# Editing a nanobody against an archaeal Hsp20 family protein

Target, an Hsp20 family protein from a Candidatus Bathyarchaeota archaeon: MKEPEPLIDIFQNGDNIMVVAELKGFRKENIKARVEKRRLVLSANAHGRSYHKILSLPKAVVPESMRMAYKNGVVEIILKKAIEAKAIKELAG

Starting nanobody: QVQLQESGGGLEQAGDSLRLSCAASGLTDSRYVMGWFRQAPGKEREFVAYIFWSVDFTYYTNSVKGRFTISRDNAKNTVYLQMNSLKPEDTAVYYCARGRARRPLERAGSYDYWGQGTQVTVSS

Predicted starting complex, target first:
């Protein structure tokens, strides 16, 4: 039987992407997030339960900018948008 | 029981600035979003801006982007709306609201606590 998908919302503004996921039933140390360019890998494991989700982000992000908070079963991940090198060269002129 | 109280409304001229405050009491440890909405006479309440309480993530309706800034002071349990370059079409009652961090946050129905409102009037 498949694990139900976590409820996930993705928000963005000019500079940032915010990912909000309802991941009830885990502790903070059980939740891991990794990001590469436009992918966020969100995983959680506890007591025979596991979630694993790969999210396509609307823009490339700076991985080292990632900040994560977890409280009351909700994970909040904020990431700064990256500007692709090609676009930067064109804008900087 | 969450209570929200707006203040700082008044009469301004076009081009002027005004800062609204929303003092919150009875807050829980739940993660939440604070928003500003406004309602002109005879119109539906419309979204202005929101901010996440736990992180400094903000979002604005297009008509106020670049002119309004939403901010928060967590120590004072207060949300602000700095309104610059005011226009007559900004005239409305402004409401502070609290909701859970779930989409859609641009709709009033997503917010479960509301203030009484503060009137902002902008003359040409």
């Amino acid at each position: 039987m498949k694990e139900p998908e976590p409820l996930i919302d993705i928000f963005q503004n000019g500079d940032n992407i915010m990912v909000v996921a309802e991941l009830k039933g885990f502790r903070k140390e059980n939740i891991k997030a990794r990001v590469e360019k436009r992918r966020l890998v969100l995983s959680a494991n506890a007591h025979g339960r596991s979630y694993h989700k790969i999210l396509s982000l609307p823009k490339a992000v700076v991985p080292e900018s990632m900040r994560m908070a977890y409280k009351n079963g909700v994970v909040e991940i904020i990431l700064k948008k990256a500007i692709e090198a090609k676009a930067i060269k064109e804008l900087a002129g | 029981q969450v209570q929200l109280q707006e203040s700082g409304g008044g009469l301004e001229q076009a081009g002027d600035s005004l800062r609204l405050s929303c003092a919150a009491s009875g807050l829980t440890d739940s993660r939440y979003v604070m928003g500003w909405f406004r309602q002109a006479p005879g119109k539906e309440r419309e979204f202005v801006a929101y901010i996440f309480w736990s992180v400094d993530f903000t979002y604005y309706t297009n008509s106020v982007k670049g002119r309004f800034t939403i901010s928060r002071d967590n120590a004072k349990n207060t949300v602000y709306l700095q309104m610059n370059s005011l226009k007559p079409e900004d005239t409305a009652v402004y409401y502070c609201a609290r909701g859970r961090a779930r989409r859609p946050l641009e709709r009033a129905g997503s917010y479960d606590y509301w203030g009484q409102g503060t009137q902002v009037t902008v003359s040409s």

The site lay mostly on strands. Target Phe11, Met18, Val20 and Ile78 offered a hydrophobic surface, accompanied by polar and charged groups such as Asp9, Asn13, Lys71 and Glu76.

All structures and changes in binding came from computation, with nothing measured. Numbering is sequential along each chain, and residues below are the nanobody's unless assigned to the target.

## Arg102 to Asn, Arg103 to Phe

With these CDR3 edits, the nanobody likely ranked far below the starting design. Arg102 had formed a salt bridge with target Asp9, while Arg103 lay against target Asp9 and Phe11. No reliable pose emerged; removing both positive charges beside an aspartate may explain why.

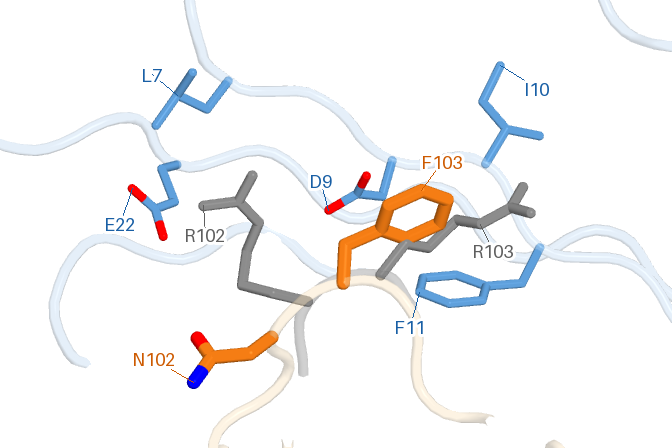
Arg102 to Asn and Arg103 to Phe, overlaid on the earlier pose near target Asp9 and Phe11, with old side chains gray, new ones orange and target residues blue. Each close-up shows one of several predicted models, with close polar atoms joined by dashes; the description keeps to bonds found in a majority of the models.

## Ser54 to Pro, Arg102 to Lys

This variant's estimated affinity was far lower than the starting design's, and its placement was uncertain. Proline removed the hydroxyl that had hydrogen-bonded to target Glu76. Lysine kept the charge suited to target Asp9 but lacked arginine's broad bonding surface. Either edit could have been responsible.

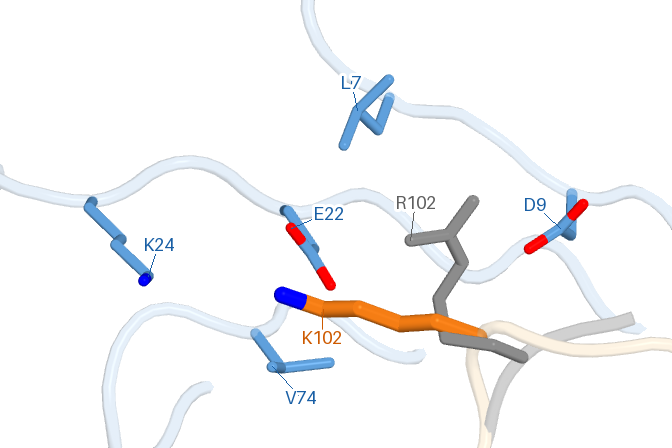
Arg102 to Lys, overlaid on the earlier pose near target Leu7 and Asp9.

## Ser30 to Asp, Arg103 to Tyr

These edits tightened the predicted hold, and both were carried forward. Ser30 in CDR1 had lacked a steady partner, whereas Asp30 formed a salt bridge with target Lys71. Tyr103 lost arginine's hydrogen bond to target Ile10 but kept its packing and its backbone bond to target Asp9. The new charge pair plausibly helped, though neither edit was tested alone.

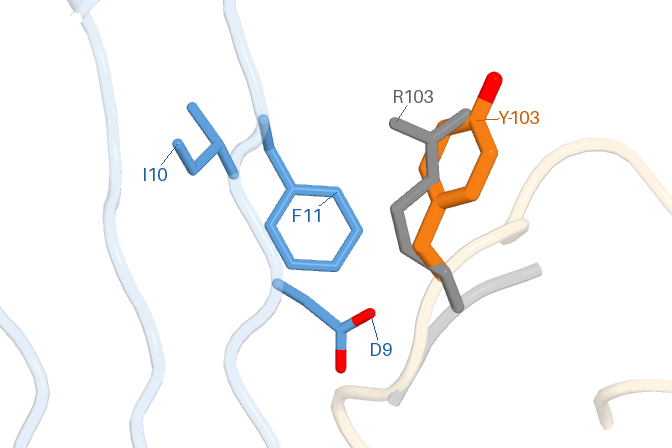
Arg103 to Tyr beside target Asp9, Ile10 and Phe11.

## Phe57 to Leu, Leu105 to Val

With this pair, the nanobody likely fell far below the best design so far, and no dependable pose was found. Phe57 in CDR2 had spanned a patch including target Phe11, Met18 and Ile78, and Leu105 also met target Phe11. Smaller side chains probably covered that surface poorly.

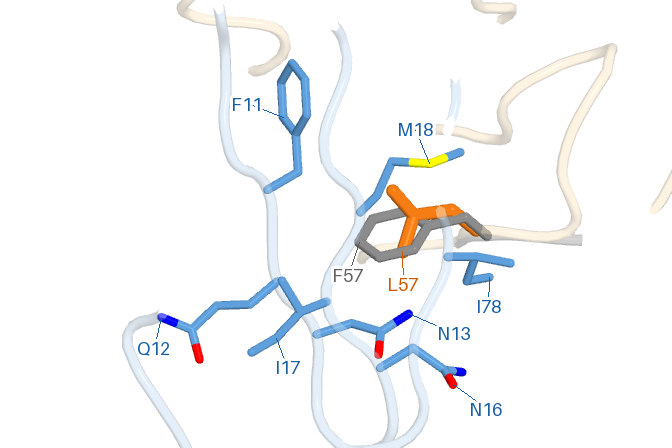
Phe57 to Leu, overlaid on the earlier pose near target Phe11, Met18 and Ile78.

## Val55 to Ile

Estimated affinity rose above that of the best design so far, and Ile55 was kept. Valine had rested against only target Met18, while isoleucine also reached target Ala69, Glu76 and Ile78. The extra carbon apparently filled spare room beside CDR2.

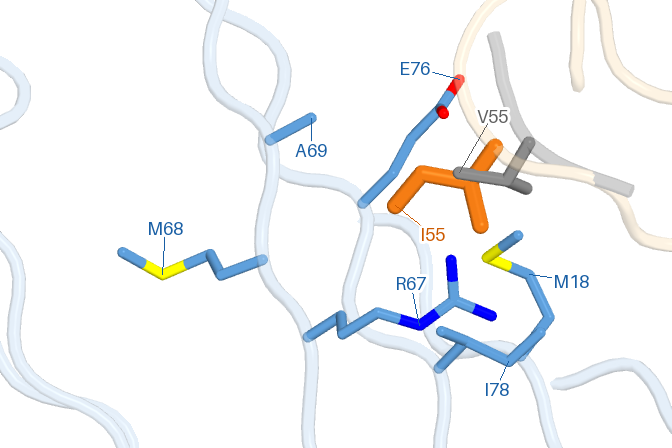
Val55 to Ile among target Met18, Ala69, Glu76 and Ile78.

## Ala101 to Pro

This edit left the predicted hold neither tighter nor looser and was set aside. Alanine had grazed target Asp9, Phe11 and Val20. Proline settled against target Val20, and Tyr103 recovered a lapsed backbone bond to target Asp9, without evident benefit.

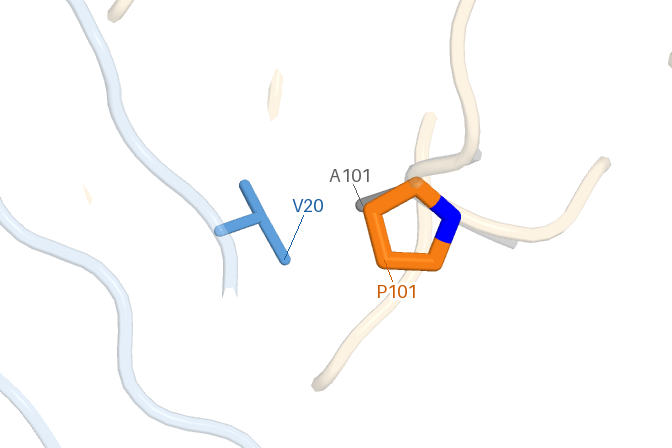
Ala101 to Pro beside target Val20.

## Phe52 to Pro, Phe57 to His

With these edits, the nanobody likely ranked far behind the best design so far and could not be placed reliably. Both phenylalanines had covered target Phe11 and Met18. Proline removed one aromatic ring and histidine made the other more polar, presumably undermining the hydrophobic core.

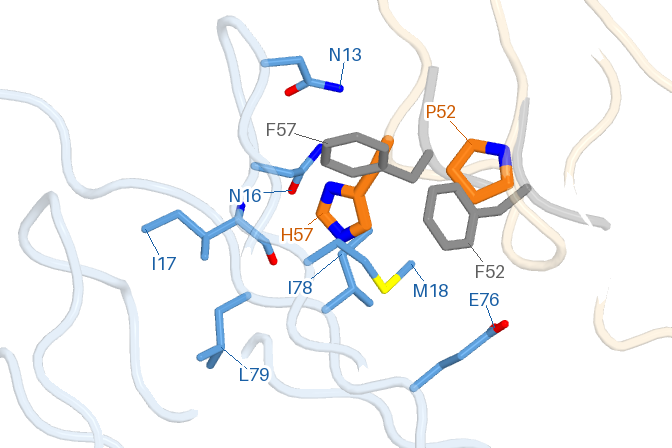
Phe52 to Pro and Phe57 to His, overlaid on the earlier pose near target Met18 and Ile78.

## Ala108 to Leu

This variant's estimated affinity was close to that of the best design so far, so alanine stayed. Neither side chain made steady contact from this CDR3 position, suggesting that the extra hydrophobic bulk had no target surface to cover.

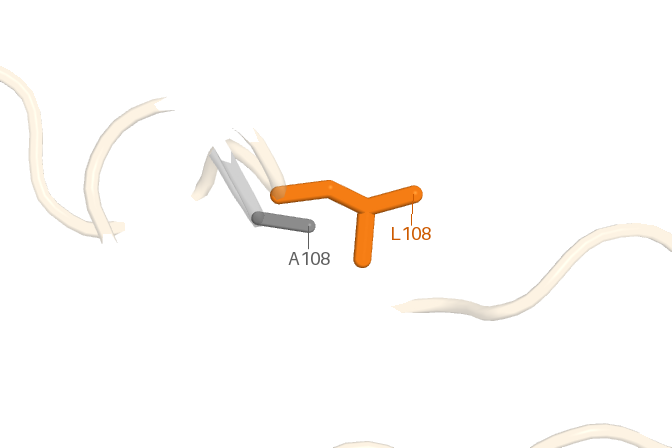
Ala108 to Leu, with no target residue close enough to draw.

## Leu105 to Pro

Proline loosened the predicted hold greatly and left no trustworthy pose. Leucine had leaned on target Phe11. Losing that packing, or bending CDR3 through proline's constrained backbone, could account for the drop.

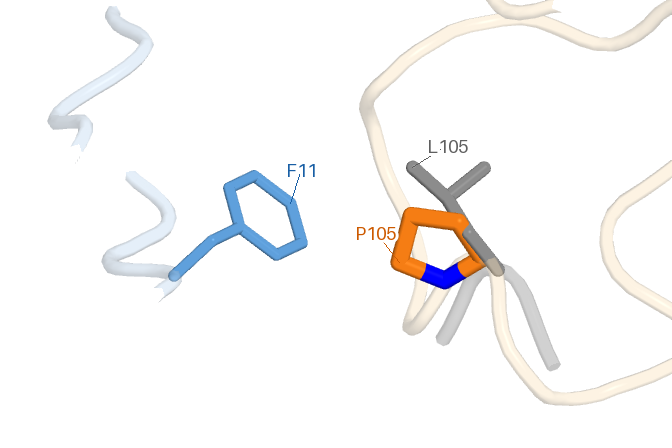
Leu105 to Pro beside target Phe11.

## Arg31 to Gly, Ala101 to Pro

With both edits, the nanobody likely outranked the best design so far, and both were kept. Gly31 gave up a salt bridge to target Glu22 and packing against target Val74. Pro101 again met target Val20, Tyr103 regained its backbone bond, and Ile55 reached target Met68. Since proline alone had been neutral, Gly31 or the combination seemed to matter, although the contacts did not show why losing arginine would help.

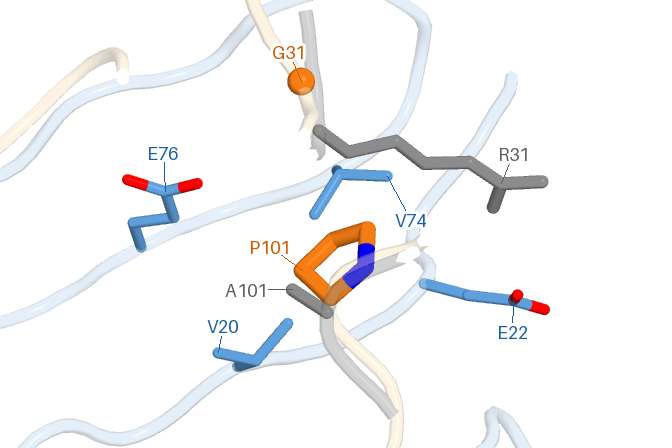
Arg31 to Gly and Ala101 to Pro near target Val20, Glu22 and Val74.

## Ser54 to Thr, Tyr59 to Ile

Estimated affinity stayed near that of the best design so far, and neither edit was kept. Position 54 still skimmed the surface, and position 59 still met target Asn13. Backbone bonds appeared to target Asn72 and Glu76, perhaps offset by the loss of Tyr103's backbone bond and Asp30's packing.

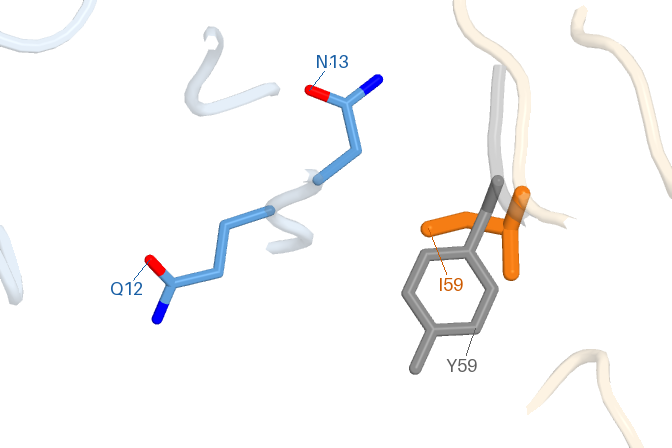
Tyr59 to Ile beside target Gln12 and Asn13.

## Tyr103 to Trp, Leu105 to Phe

This pair made the predicted hold much looser, with no convincing pose. Tyr103 and Leu105 had shared target Phe11, so enlarging both may have crowded that ring.

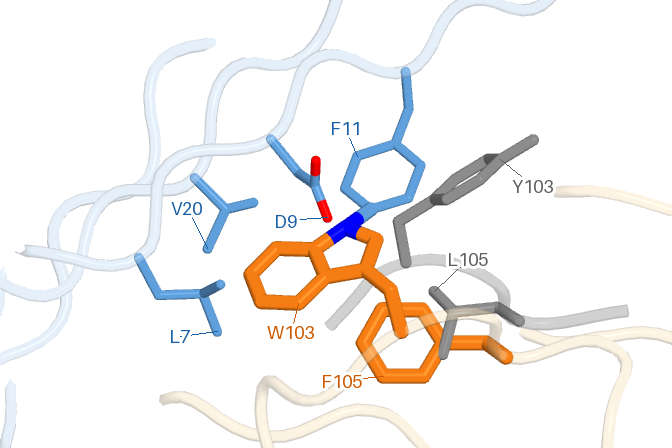
Tyr103 to Trp and Leu105 to Phe near target Asp9 and Phe11.

## Ile55 to Tyr, Leu105 to Phe

With these aromatics, the nanobody likely ranked far below the best design so far, its pose unresolved. Tyrosine may have overfilled Ile55's space by target Met18, Ala69 and Ile78. Phe105, replacing a partner of target Phe11, was also suspect because the previous variant shared it, but it was never isolated.

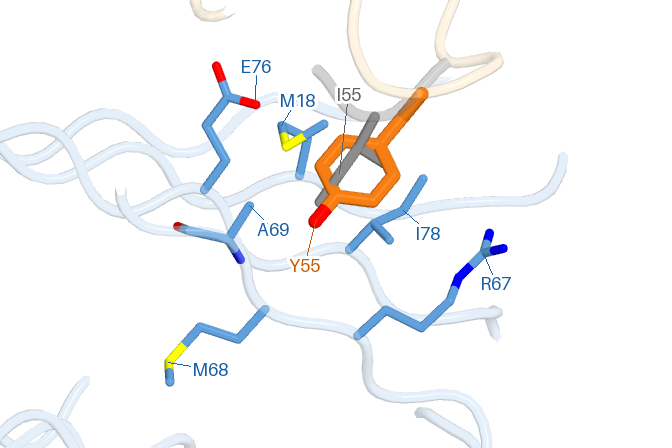
Ile55 to Tyr among target Met18, Ala69 and Ile78.

## Phe52 to Trp

Estimated affinity dropped far below that of the best design so far. Tryptophan kept contact with target Phe11 and Met18 and hydrogen-bonded to target Glu76. However, both it and Pro101 lost target Val20, and Ile55 lost target Arg67. The larger ring seemingly disturbed more packing than a hydrogen bond could repay.

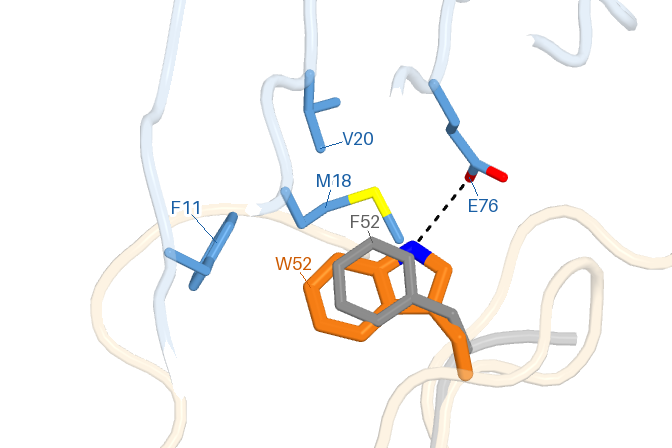
Phe52 to Trp among target Phe11, Met18, Val20 and Glu76.

## Asp30 to Glu

The predicted hold was essentially unchanged, and aspartate stayed. Glutamate lost the salt bridge with target Lys71 and only brushed target Asn72, which suggested that this charge pair was dispensable by now.

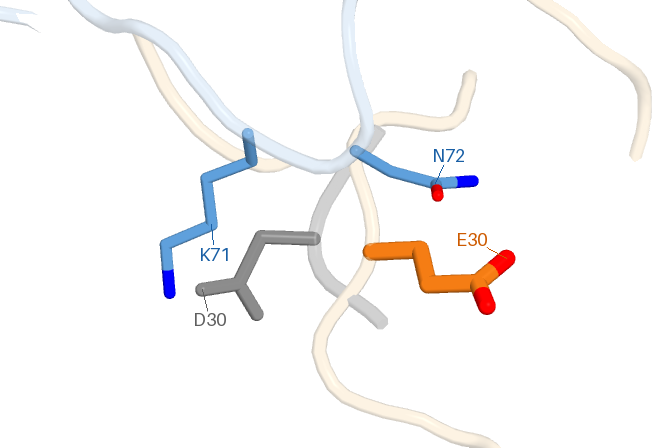
Asp30 to Glu near target Lys71 and Asn72.

## Arg102 to Gly

With glycine here, the nanobody likely trailed the best design so far by a wide margin. The salt bridge to target Asp9 and packing against target Leu7 vanished, leaving only glancing contacts. This single edit pointed to arginine as an anchor, though added loop flexibility may also have hurt.

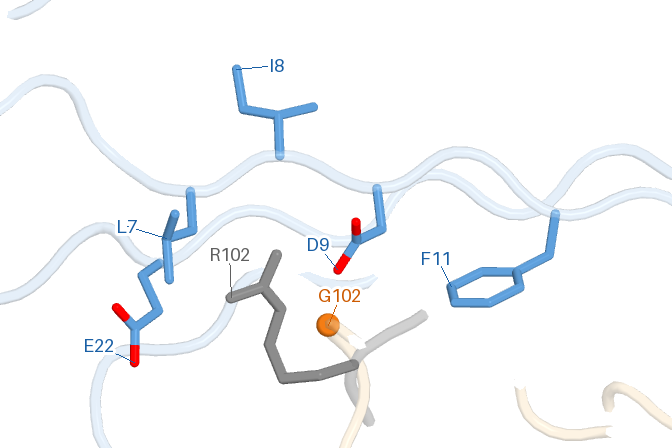
Arg102 to Gly near target Leu7, Asp9 and Phe11.

## Ile55 to Thr, Phe57 to Tyr

This variant's estimated affinity was lower than that of the best design so far. Thr55 gained hydrogen bonds to target Arg67 and Glu76, and Tyr57 to the backbone of target Gln12 and Asn13. Yet position 55 lost much of its packing, including target Ala69 and Ile78, and Pro101 left target Val20. Polar groups must shed water to bond, so the exchange was probably a poor one.

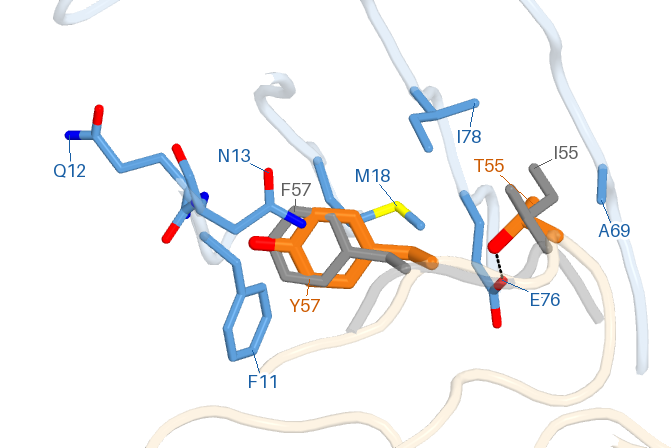
Ile55 to Thr and Phe57 to Tyr near target Gln12, Asn13, Met18 and Glu76.

## Tyr103 to Ser

Serine neither tightened nor loosened the predicted hold and was not adopted. It still lay against target Asp9 and Phe11, though without the backbone bond, so the aromatic ring appeared optional.

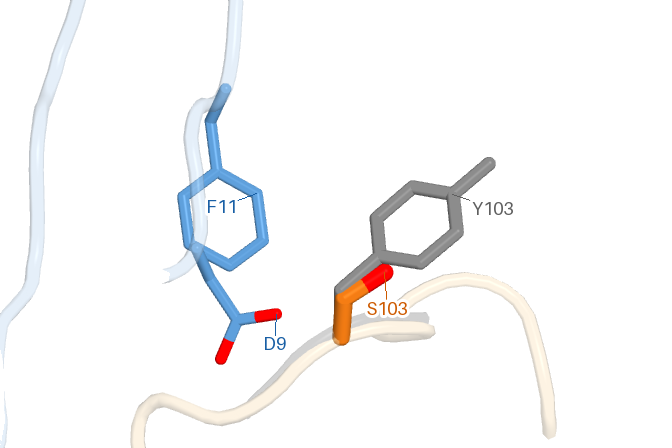
Tyr103 to Ser beside target Asp9 and Phe11.

## Ser54 to Arg, Tyr59 to Asn

With these edits, the nanobody likely ranked alongside the best design so far, which was retained. Arg54 engaged target Lys71, Val74 and Glu76, where serine had made little contact, and Asn59 added a hydrogen bond to target Gln12. Asp30, Phe52 and Ile55 each lost some packing, possibly cancelling the gains.

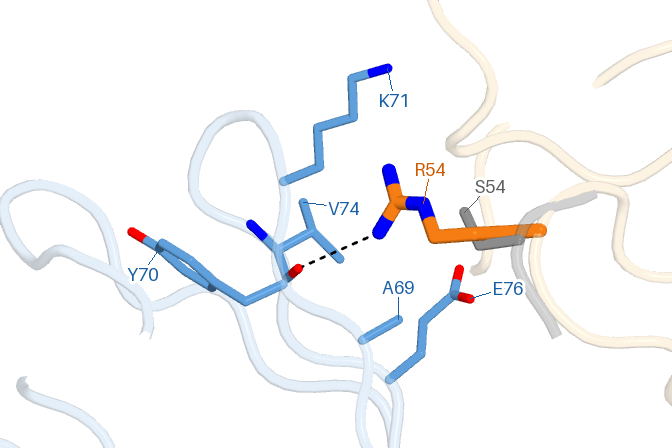
Ser54 to Arg near target Lys71, Val74 and Glu76.

## The overall best and what this target wants

The best design carried Ser30 to Asp, Arg31 to Gly, Val55 to Ile, Ala101 to Pro and Arg103 to Tyr, and was predicted to bind far better than the start.

Final sequence: QVQLQESGGGLEQAGDSLRLSCAASGLTDDGYVMGWFRQAPGKEREFVAYIFWSIDFTYYTNSVKGRFTISRDNAKNTVYLQMNSLKPEDTAVYYCARGRPRYPLERAGSYDYWGQGTQVTVSS

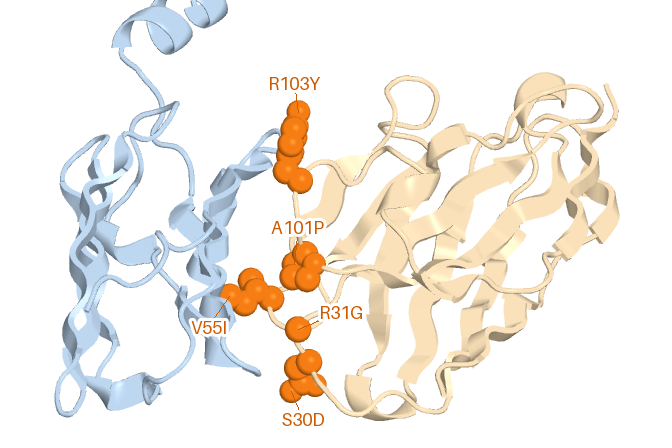
The final complex, with target pale blue, nanobody pale orange and changed side chains as orange spheres.

The predictions favored closely fitted hydrophobic side chains over target Phe11, Met18, Val20 and Ile78: phenylalanine at 52 and 57, isoleucine at 55 and leucine at 105, though position 57 was only edited in pairs. They also favored Arg102 opposite target Asp9, and Gly31 together with Pro101. Positions 30, 54, 59, 103 and 108 each tolerated some substitution.

They argued against tryptophan at 52, proline at 105 and removing Arg102, and, less directly, against shrinking, enlarging or adding polarity to the other core residues. Extra hydrogen bonds brought no predicted gain when core packing was lost with them.